The binder, a nanobody, covers a patch of the frog protein regenerating islet-derived protein 4-like where two helices meet a strand near the end of the chain and the adjoining loops. The patch mixes aromatic and aliphatic side chains with exposed backbone groups.

Target sequence: MSPAEEFDCQSYGHGAHLASILDSAEANIIASHISAYQKNQPVWSGLHDPDQIRRWKWTDGSMYNYRSWLPNQPDNNKGQEYCGELSCVENFLKWNDASCTLVHPYVCKFKP

Starting nanobody: QVQLVESGGGLVQAGGSLRLSCAASGRTDGIALMGWFRQAQGKEREFVATIIWVTGRTYYTNSVKGRFTISRDDATNTVYLQMNSLKPEDTAIYYCAASQFILPGYLDSPNAYDYWGQGTQVTVSS

Backbone model:
Amino acid sequence: MSPAEEFDCQSYGHGAHLASILDSAEANIIASHISAYQKNQPVWSGLHDPDQIRRWKWTDGSMYNYRSWLPNQPDNNKGQEYCGELSCVENFLKWNDASCTLVHPYVCKFKP
Amino acid sequence: QVQLVESGGGLVQAGGSLRLSCAASGRTDGIALMGWFRQAQGKEREFVATIIWVTGRTYYTNSVKGRFTISRDDATNTVYLQMNSLKPEDTAIYYCAASQFILPGYLDSPNAYDYWGQGTQVTVSS
């Protein structure tokens, strides 16, 4: 994600962020919404590596316990992939690392 | 799981008013938005209005702007649709909908909503 997408999510009100994905049930709901809207582009979640040390975090501060990377991911391809995208491969259920400068559709969620 | 129950539908003369209610129950603490869709006989379900739960920010389809008002009551987890200056074209089944997620640019699609009520009939006679 870029800072713009996180900022846009926060504009919906206190506690709004790019969506964290904390279990498989939540992952399936998010994937279903995205698939109904479009299937052609990856989608930003709140997954990022802000310190660029391969320590993945959610922008909303949720615990990074649930993991659903595509095989052999994250691979930091080209050395500048510090954001997690929901991949078109496997219908947005699996993740890939990607450049944070890419422009994608995105999903917001309120954290209490 | 969230359950949505609509009420307030009925028969009204053109130019009249109705107020629809939608009460949410169950696991309501994750609701990001609630709104209304409608479906006229032989047509697809169309967006009417939605409200961002936390801020109260509202969005309307153009054909109802200025006539319909969506509002919420935090204490009862209820949204309302105040429908004024009703026209025969407003005749439809009105459905309440809610979502845990916001897909920016996509709030007006039924597919952006997780939970749906049973619908309430609104009939506007000429």
């Amino acid at each position: 994600m870029s800072p713009a997408e996180e900022f846009d999510c926060q504009s919906y009100g206190h506690g709004a962020h790019l969506a964290s994905i904390l279990d498989s049930a939540e992952a399936n709901i998010i994937a279903s919404h995205i698939s109904a809207y479009q299937k052609n582009q990856p989608v930003w979640s709140g997954l990022h590596d802000p310190d660029q040390i391969r320590r993945w975090k959610w922008t909303d501060g949720s615990m990074y316990n649930y993991r659903s990377w595509l095989p052999n991911q994250p691979d930091n391809n080209k050395g500048q992939e510090y954001c997690g995208e929901l991949s078109c491969v496997e219908n947005f259920l699996k993740w890939n690392d990607a450049s944070c400068t890419l422009v994608h559709p995105y999903v917001c969620k309120f954290k209490p | 799981q969230v359950q949505l129950v609509e009420s307030g539908g009925g028969l009204v003369q053109a130019g009249g008013s109705l107020r629809l209610s939608c009460a949410a129950s169950g696991r309501t603490d994750g609701i990001a938005l609630m709104g209304w869709f409608r479906q006229a006989q032989g047509k697809e379900r169309e967006f009417v209005a939605t409200i961002i739960w936390v801020t109260g920010r509202t969005y309307y389809t153009n054909s109802v702007k200025g006539r319909f008002t969506i509002s919420r009551d935090d204490a009862t987890n209820t949204v309302y649709l105040q429908m004024n200056s009703l026209k025969p074209e407003d005749t439809a089944i009105y459905y309440c909908a809610a979502s845990q997620f916001i897909l920016p640019g996509y709030l007006d699609s039924p597919n952006a909503y997780d939970y749906w009520g049973q619908g309430t009939q609104v009939t506007v006679s000429s």

Residues are numbered sequentially along each chain, not by an antibody scheme. All structures and outcomes here are computed predictions of the binding interface, not measurements. The starting nanobody, which reaches the target mostly through CDR3 with help from CDR1 and CDR2, is the first lead.

## Design 1: positions 52, 57, 106 and 112

Ile52 to His, Arg57 to Ser, Tyr106 to Arg and Ala112 to Ser: probably a far worse binder, by prediction. In the current lead, Ile52 rests on target Tyr12 and Phe110, and Arg57 hydrogen-bonds to the backbone of target Ser11. The binder's Tyr106 bonds to the backbone of target Ala36 and Tyr37, while Ala112 grazes target His33. The variant has no reliable pose, and blame cannot be assigned among edits spanning CDR2 and CDR3.

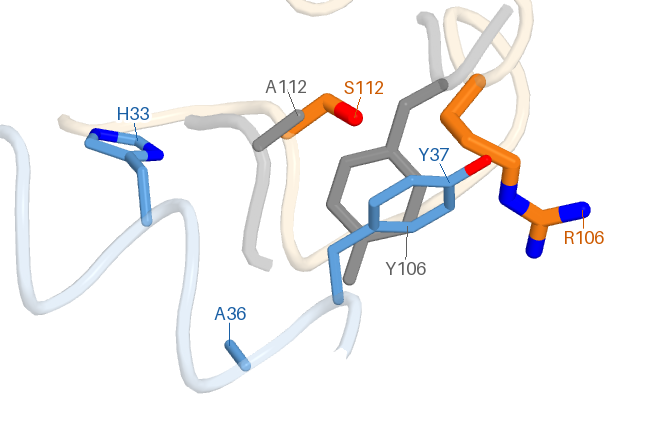
Tyr106 to Arg and Ala112 to Ser near target His33, Ala36 and Tyr37, with old side chains in gray, new ones in orange and target residues in blue. In every panel, a dashed line is a polar contact in that particular model; a bond that most other predictions lack is treated as absent in the text.

## Design 2: position 102

The edit is Ile102 to Arg, and the computed verdict is a large loss. This CDR3 isoleucine lies against target Tyr12 and shares a backbone hydrogen bond with target Cys108. With arginine, no convincing complex forms. A long, charged side chain probably fits poorly where the two backbones come so close.

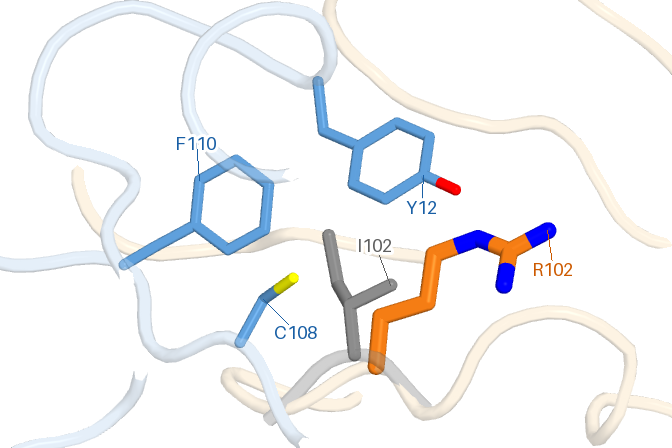
Ile102 to Arg beside target Tyr12, Cys108 and Phe110.

## Design 3: position 104

Bottom line on Pro104 to Gly: much poorer predicted binding. The proline nestles against target Tyr12, Tyr106 and Cys108, and the glycine variant finds no dependable pose. Glycine removes both the ring's nonpolar surface and its restraint on the backbone, and either could matter to CDR3.

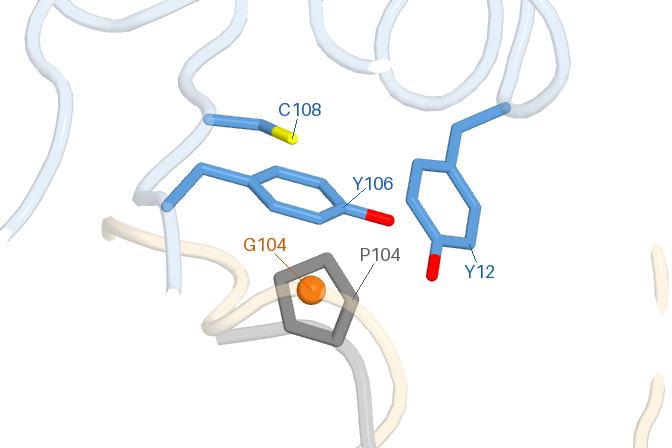
Pro104 to Gly with target Tyr12, Tyr106 and Cys108.

## Design 4: positions 103 and 114

If you change Leu103 to Phe and Asp114 to Ser, predicted binding goes up. Phenylalanine keeps leucine's contacts with target His33, Tyr37 and Val107 and also reaches Ile34. Serine preserves aspartate's hydrogen bond to target His33, though it no longer presses against that residue. The larger ring may fill its site better, but the edits are not tested apart. Both enter the current lead.

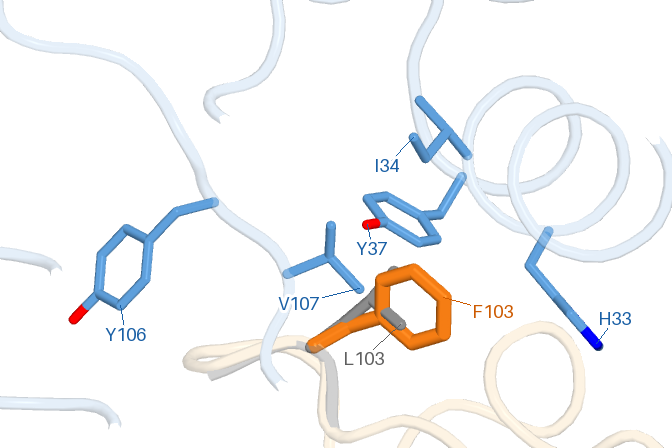
Leu103 to Phe among target His33, Ile34, Tyr37, Tyr106 and Val107.

## Design 5: position 103

Modeling suggests that, with Phe103 to Asp, the binder roughly retains its affinity. Aspartate gives up target Ile34 and Val107 but hydrogen-bonds to His33 and Tyr37, so polar bonds may compensate for lost packing. Its neighbors adjust: Phe101 trades target Glu26 for His33, Ile102 gains target Phe110, and Asn111 gains target Tyr37 while losing its bonds to His33 and Ala36. The current lead keeps Phe103.

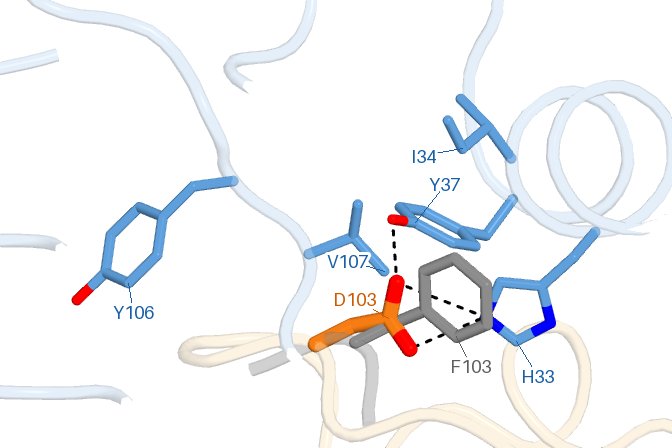
Phe103 to Asp among target His33, Ile34, Tyr37, Tyr106 and Val107.

## Design 6: positions 101 and 104

Against the target, Phe101 to Ser with Pro104 to Leu makes for a much worse predicted binder. Phe101 spreads across target Glu26, Ile29, Ile30, Val107 and Lys109, a surface serine is too small to cover. Leucine meanwhile replaces the proline ring beside target Tyr12. Either edit could explain why no credible pose emerges.

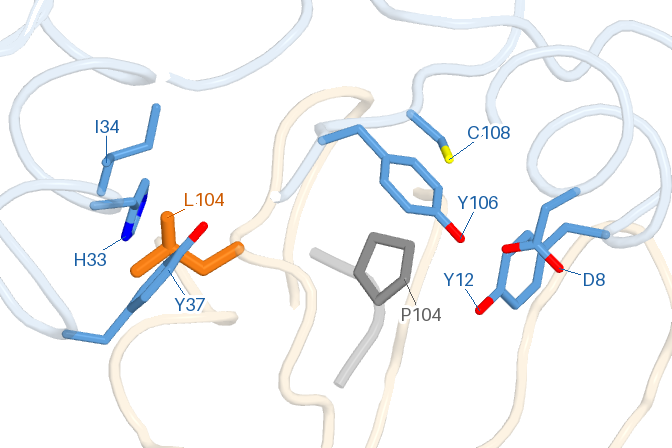
Pro104 to Leu, laid onto the earlier design's pose, near target Asp8, Tyr12, Tyr106 and Cys108.

## Design 7: positions 103, 104, 112 and 113

Phe103 to Ile, Pro104 to Lys, Ala112 to His and Tyr113 to Asn: likely a far weaker binder in the model, with no trustworthy pose. Ala112 and Tyr113 only brush target His33, whereas Phe103 and Pro104 are well engaged. Lysine in the proline's largely nonpolar site is a plausible cause, though it is not isolated.

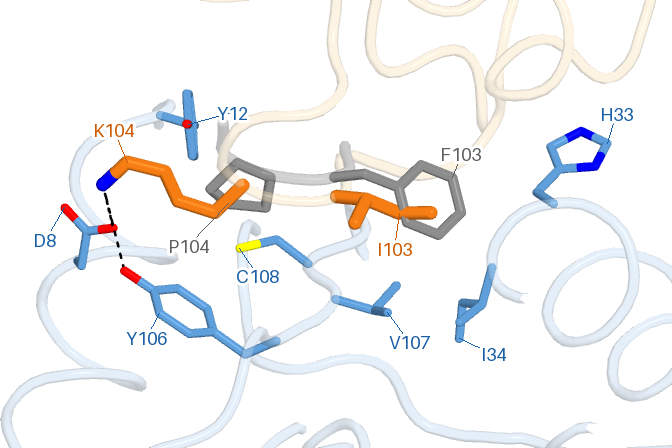
Phe103 to Ile and Pro104 to Lys near target Tyr12, His33, Ile34, Tyr106, Val107 and Cys108.

## Design 8: position 52

For Ile52 to Val, the computed verdict is neutral. In the current lead, this CDR2 isoleucine contacts only target Tyr12, and valine touches both Tyr12 and Phe110. Either branched, nonpolar side chain seems adequate beside these rings. Ile52 stays.

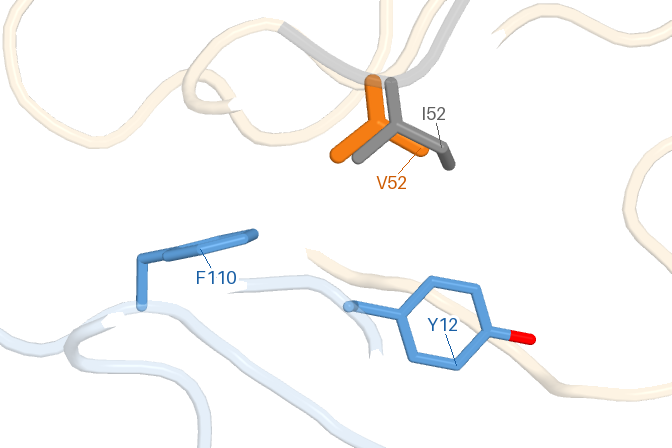
Ile52 to Val beside target Tyr12 and Phe110.

## Design 9: positions 54 and 111

Bottom line on Val54 to Arg and Asn111 to Ser: predicted binding is essentially unaffected. Arginine keeps valine's contact with target Phe110 and adds a hydrogen bond to the backbone of target His14. Serine loses asparagine's bond to the backbone of target Ala36, but still rests on it and bonds to target His33 through its own backbone. The changes may offset each other, or both may be minor. Neither is kept.

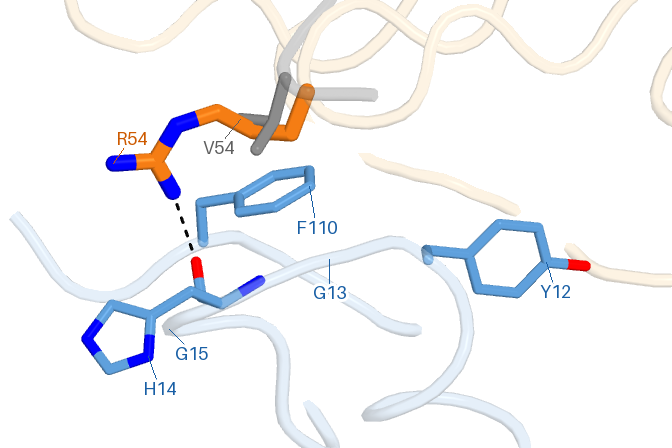
Val54 to Arg near target Tyr12, Gly13, His14 and Phe110.

## Design 10: positions 29, 103, 104 and 114

If you change Asp29 to Ser, Phe103 to Leu, Pro104 to Val and Ser114 to Asp, predicted binding drops sharply, and the pose is unresolved. Asp29 in CDR1 has no consistent target contact, and Leu103 and Asp114 restore starting residues that allowed a complex. Suspicion therefore falls on the loss of Pro104, whose ring valine cannot mimic.

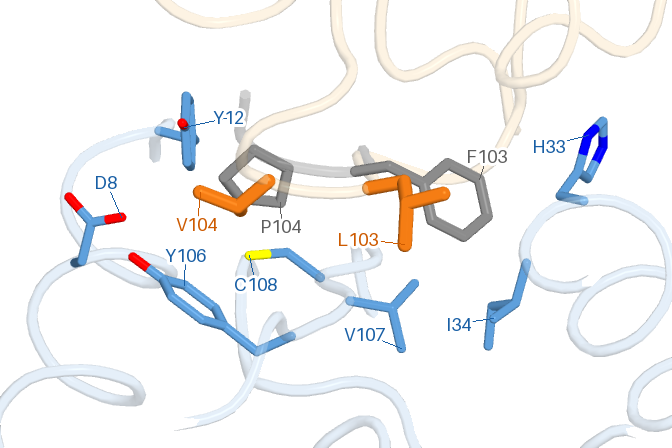
Phe103 to Leu and Pro104 to Val near target Tyr12, His33, Ile34, Tyr106, Val107 and Cys108.

## Design 11: positions 101 and 104

Modeling suggests that Phe101 to Pro with Pro104 to Ile costs the binder much of its affinity. No firm pose remains. The pair removes the aromatic ring from target Ile29 and Ile30 and shifts proline's backbone constraint along CDR3. Nonpolar character alone appears insufficient, although the two effects cannot be separated.

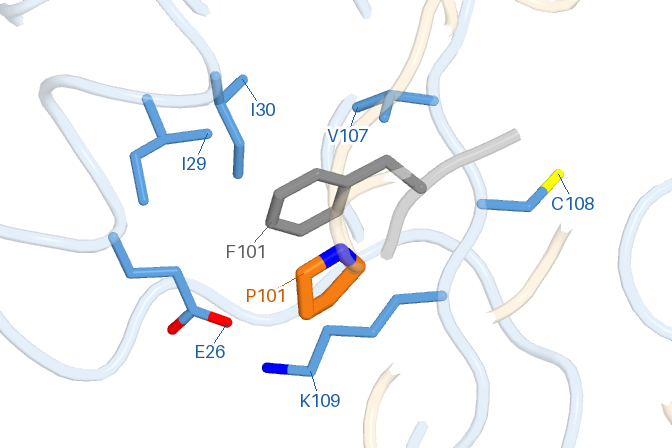
Phe101 to Pro, laid onto the earlier design's pose, near target Glu26, Ile29, Ile30, Val107 and Lys109.

## Design 12: position 113

Against the target, Tyr113 to His makes for a virtually unchanged binder in the prediction. Both rings merely skim target His33, so the swap probably has little to gain or lose. The current lead keeps Tyr113.

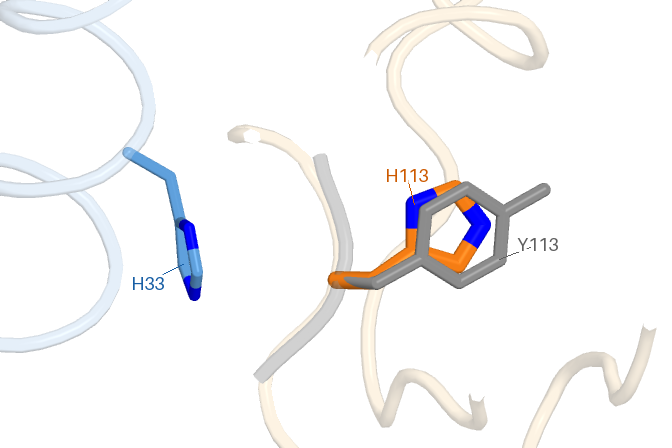
Tyr113 to His beside target His33.

## Design 13: position 106

Binder Tyr106 to Arg: probably a better binder, as modeled. In the current lead this tyrosine simply lies against target Tyr37, and arginine does the same. Elsewhere, Phe103 loses target Ile34 and Asn111 loses its bond to the backbone of target Ala36. Arginine can interact favorably with an aromatic ring, but the contacts do not explain the gain. Arg106 is carried forward, and its presence in design 1 now looks unlikely to explain that loss by itself.

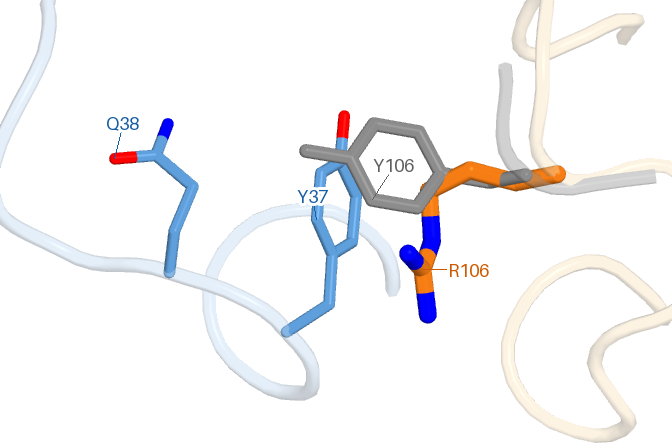
Binder Tyr106 to Arg beside target Tyr37 and Gln38.

## Design 14: positions 55, 100, 111 and 112

The edits are Thr55 to Val, Gln100 to Asp, Asn111 to Ala and Ala112 to Val, and the computed verdict is a gain. Val55 settles on target Tyr12, which threonine only grazes. Val112 reaches target Tyr37, where alanine just brushes His33. Ala111 retains the backbone bond to target His33 and the contact with Ala36, and position 100 stays marginal, near target Lys109.

Val54 also picks up target Gly13, and Phe103 regains target Ile34. Added nonpolar contact with the two tyrosines is a reasonable explanation, though no edit can be credited alone. All four join the current lead.

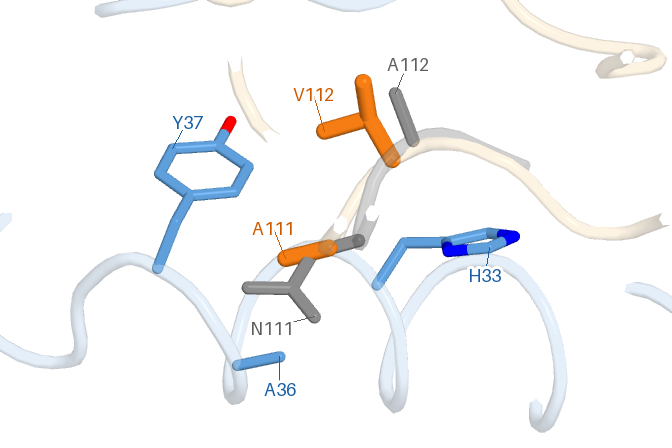
Asn111 to Ala and Ala112 to Val against target His33, Ala36 and Tyr37.

## Design 15: positions 52, 57, 59 and 113

Bottom line on Ile52 to Phe, Arg57 to Lys, Tyr59 to Val and Tyr113 to Glu: poorer predicted binding. Phe52 still sits on target Tyr12, but Lys57 does not reproduce arginine's bond to the backbone of target Ser11, and Val59 loses tyrosine's faint touch on Tyr12. Glu113 gains a backbone bond to target His33 as Ser114 loses its own bond there. A looser CDR2 attachment may account for the decline.

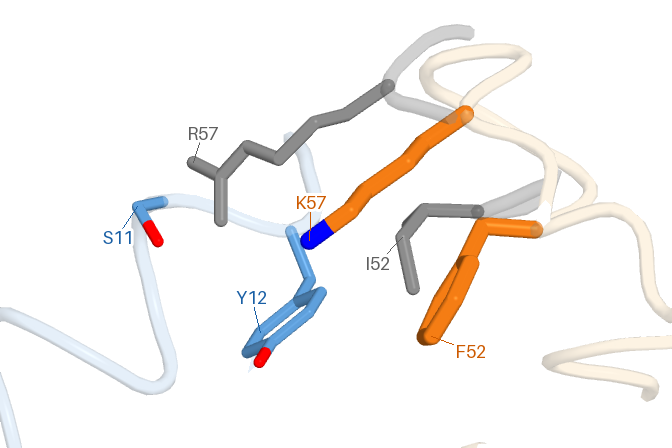
Ile52 to Phe and Arg57 to Lys beside target Ser11 and Tyr12.

## Design 16: positions 101, 102, 103 and 114

If you change Phe101 to Tyr, Ile102 to Lys, Phe103 to Leu and Ser114 to Ala, predicted binding falls steeply, leaving no secure pose. Tyrosine brings a hydroxyl to a mostly nonpolar site, leucine shrinks position 103, and alanine cannot make serine's bond to target His33. Lys102 is a strong suspect, since arginine there is enough to disrupt design 2.

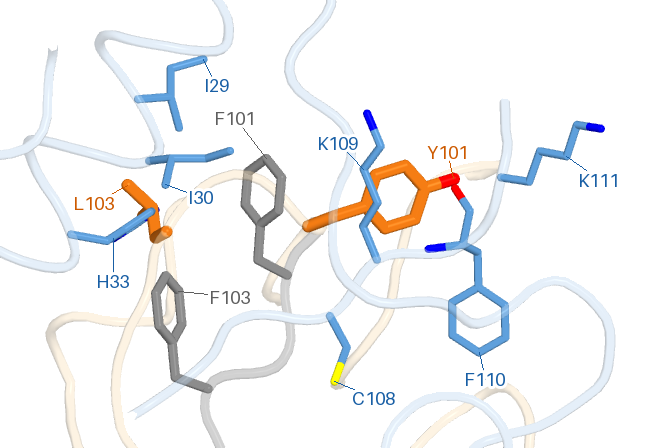
Phe101 to Tyr and Phe103 to Leu, laid onto the earlier design's pose, near target Ile29, Ile30, His33, Cys108 and Lys109.

## Design 17: position 54

Modeling suggests that, after Val54 to Gly, the binder keeps about the same affinity. Valine's contacts with target Gly13 and Phe110 fade to slight touches, while Val55 gains a hydrogen bond between its backbone and that of target Tyr12. Together with the arginine in design 9, this suggests a permissive position. Val54 stays.

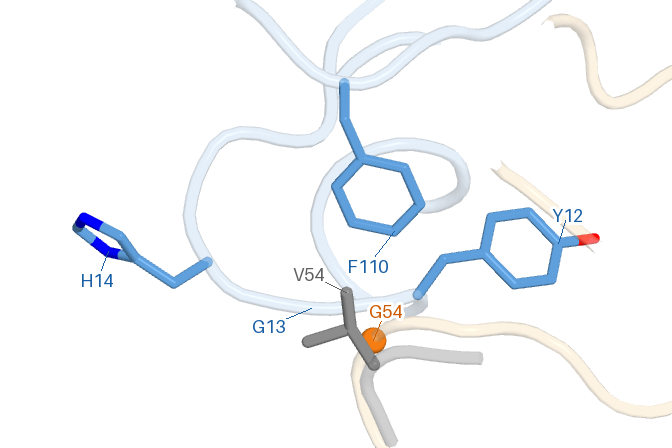
Val54 to Gly near target Tyr12, Gly13, His14 and Phe110.

## Design 18: positions 55, 106, 111 and 114

Against the target, Val55 to Thr, Arg106 to Tyr, Ala111 to Gly and Ser114 to Asn make for a worse predicted binder. Thr55 withdraws to a light touch on target Tyr12, and Gly111 keeps its backbone bond but loses target Ala36. Asn114 leans on target His33 without hydrogen-bonding to it. The binder's Tyr106 still meets target Tyr37 but undoes the favorable edit of design 13. Several small losses probably add up.

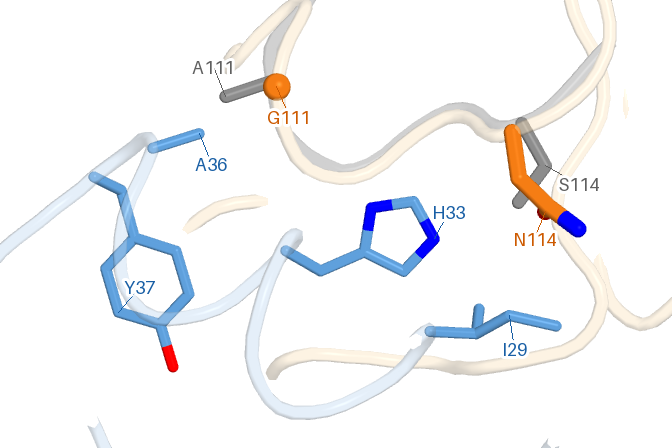
Ala111 to Gly and Ser114 to Asn near target Ile29, His33, Ala36 and Tyr37.

## What this target wants

Design 14 is the best overall, with a confidently modeled interface and far better predicted binding than the start. It carries Thr55 to Val, Gln100 to Asp, Leu103 to Phe, Tyr106 to Arg, Asn111 to Ala, Ala112 to Val and Asp114 to Ser.

Final nanobody: QVQLVESGGGLVQAGGSLRLSCAASGRTDGIALMGWFRQAQGKEREFVATIIWVVGRTYYTNSVKGRFTISRDDATNTVYLQMNSLKPEDTAIYYCAASDFIFPGRLDSPAVYSYWGQGTQVTVSS

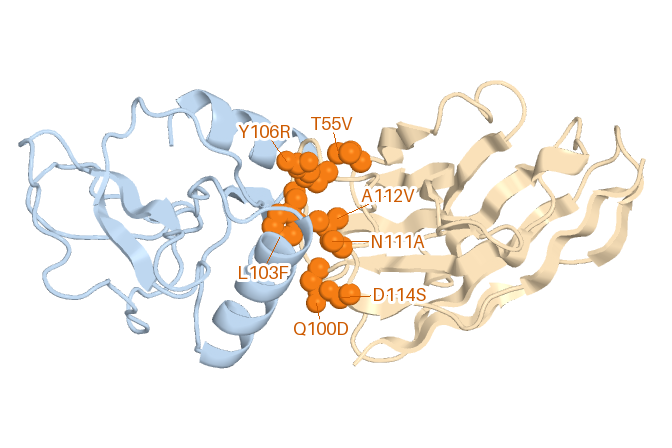
The final complex, with the target in pale blue, the binder in pale orange and side chains that differ from the start as orange spheres.

The predictions favor a CDR3 core of Phe101 over target Ile29, Ile30 and Val107, nonpolar Ile102 beside target Tyr12 and Cys108, and Pro104 against target Tyr12 and Tyr106. Single edits support the last two, while Phe101 is only ever changed alongside other residues. Position 103 accepts either phenylalanine's packing or aspartate's hydrogen bonds to target His33 and Tyr37.

Around that core, the models prefer Arg106 on target Tyr37. Grouped edits also point to small nonpolar side chains at 55, 111 and 112, a hydrogen-bonding partner for target His33 at 114, and Arg57 reaching the backbone of target Ser11. Position 52 takes isoleucine or valine, and 54 and 113 have some freedom. The predictions argue most strongly against replacing Pro104 or putting a long, positively charged side chain at 102, and they give reason to leave Phe101 in place.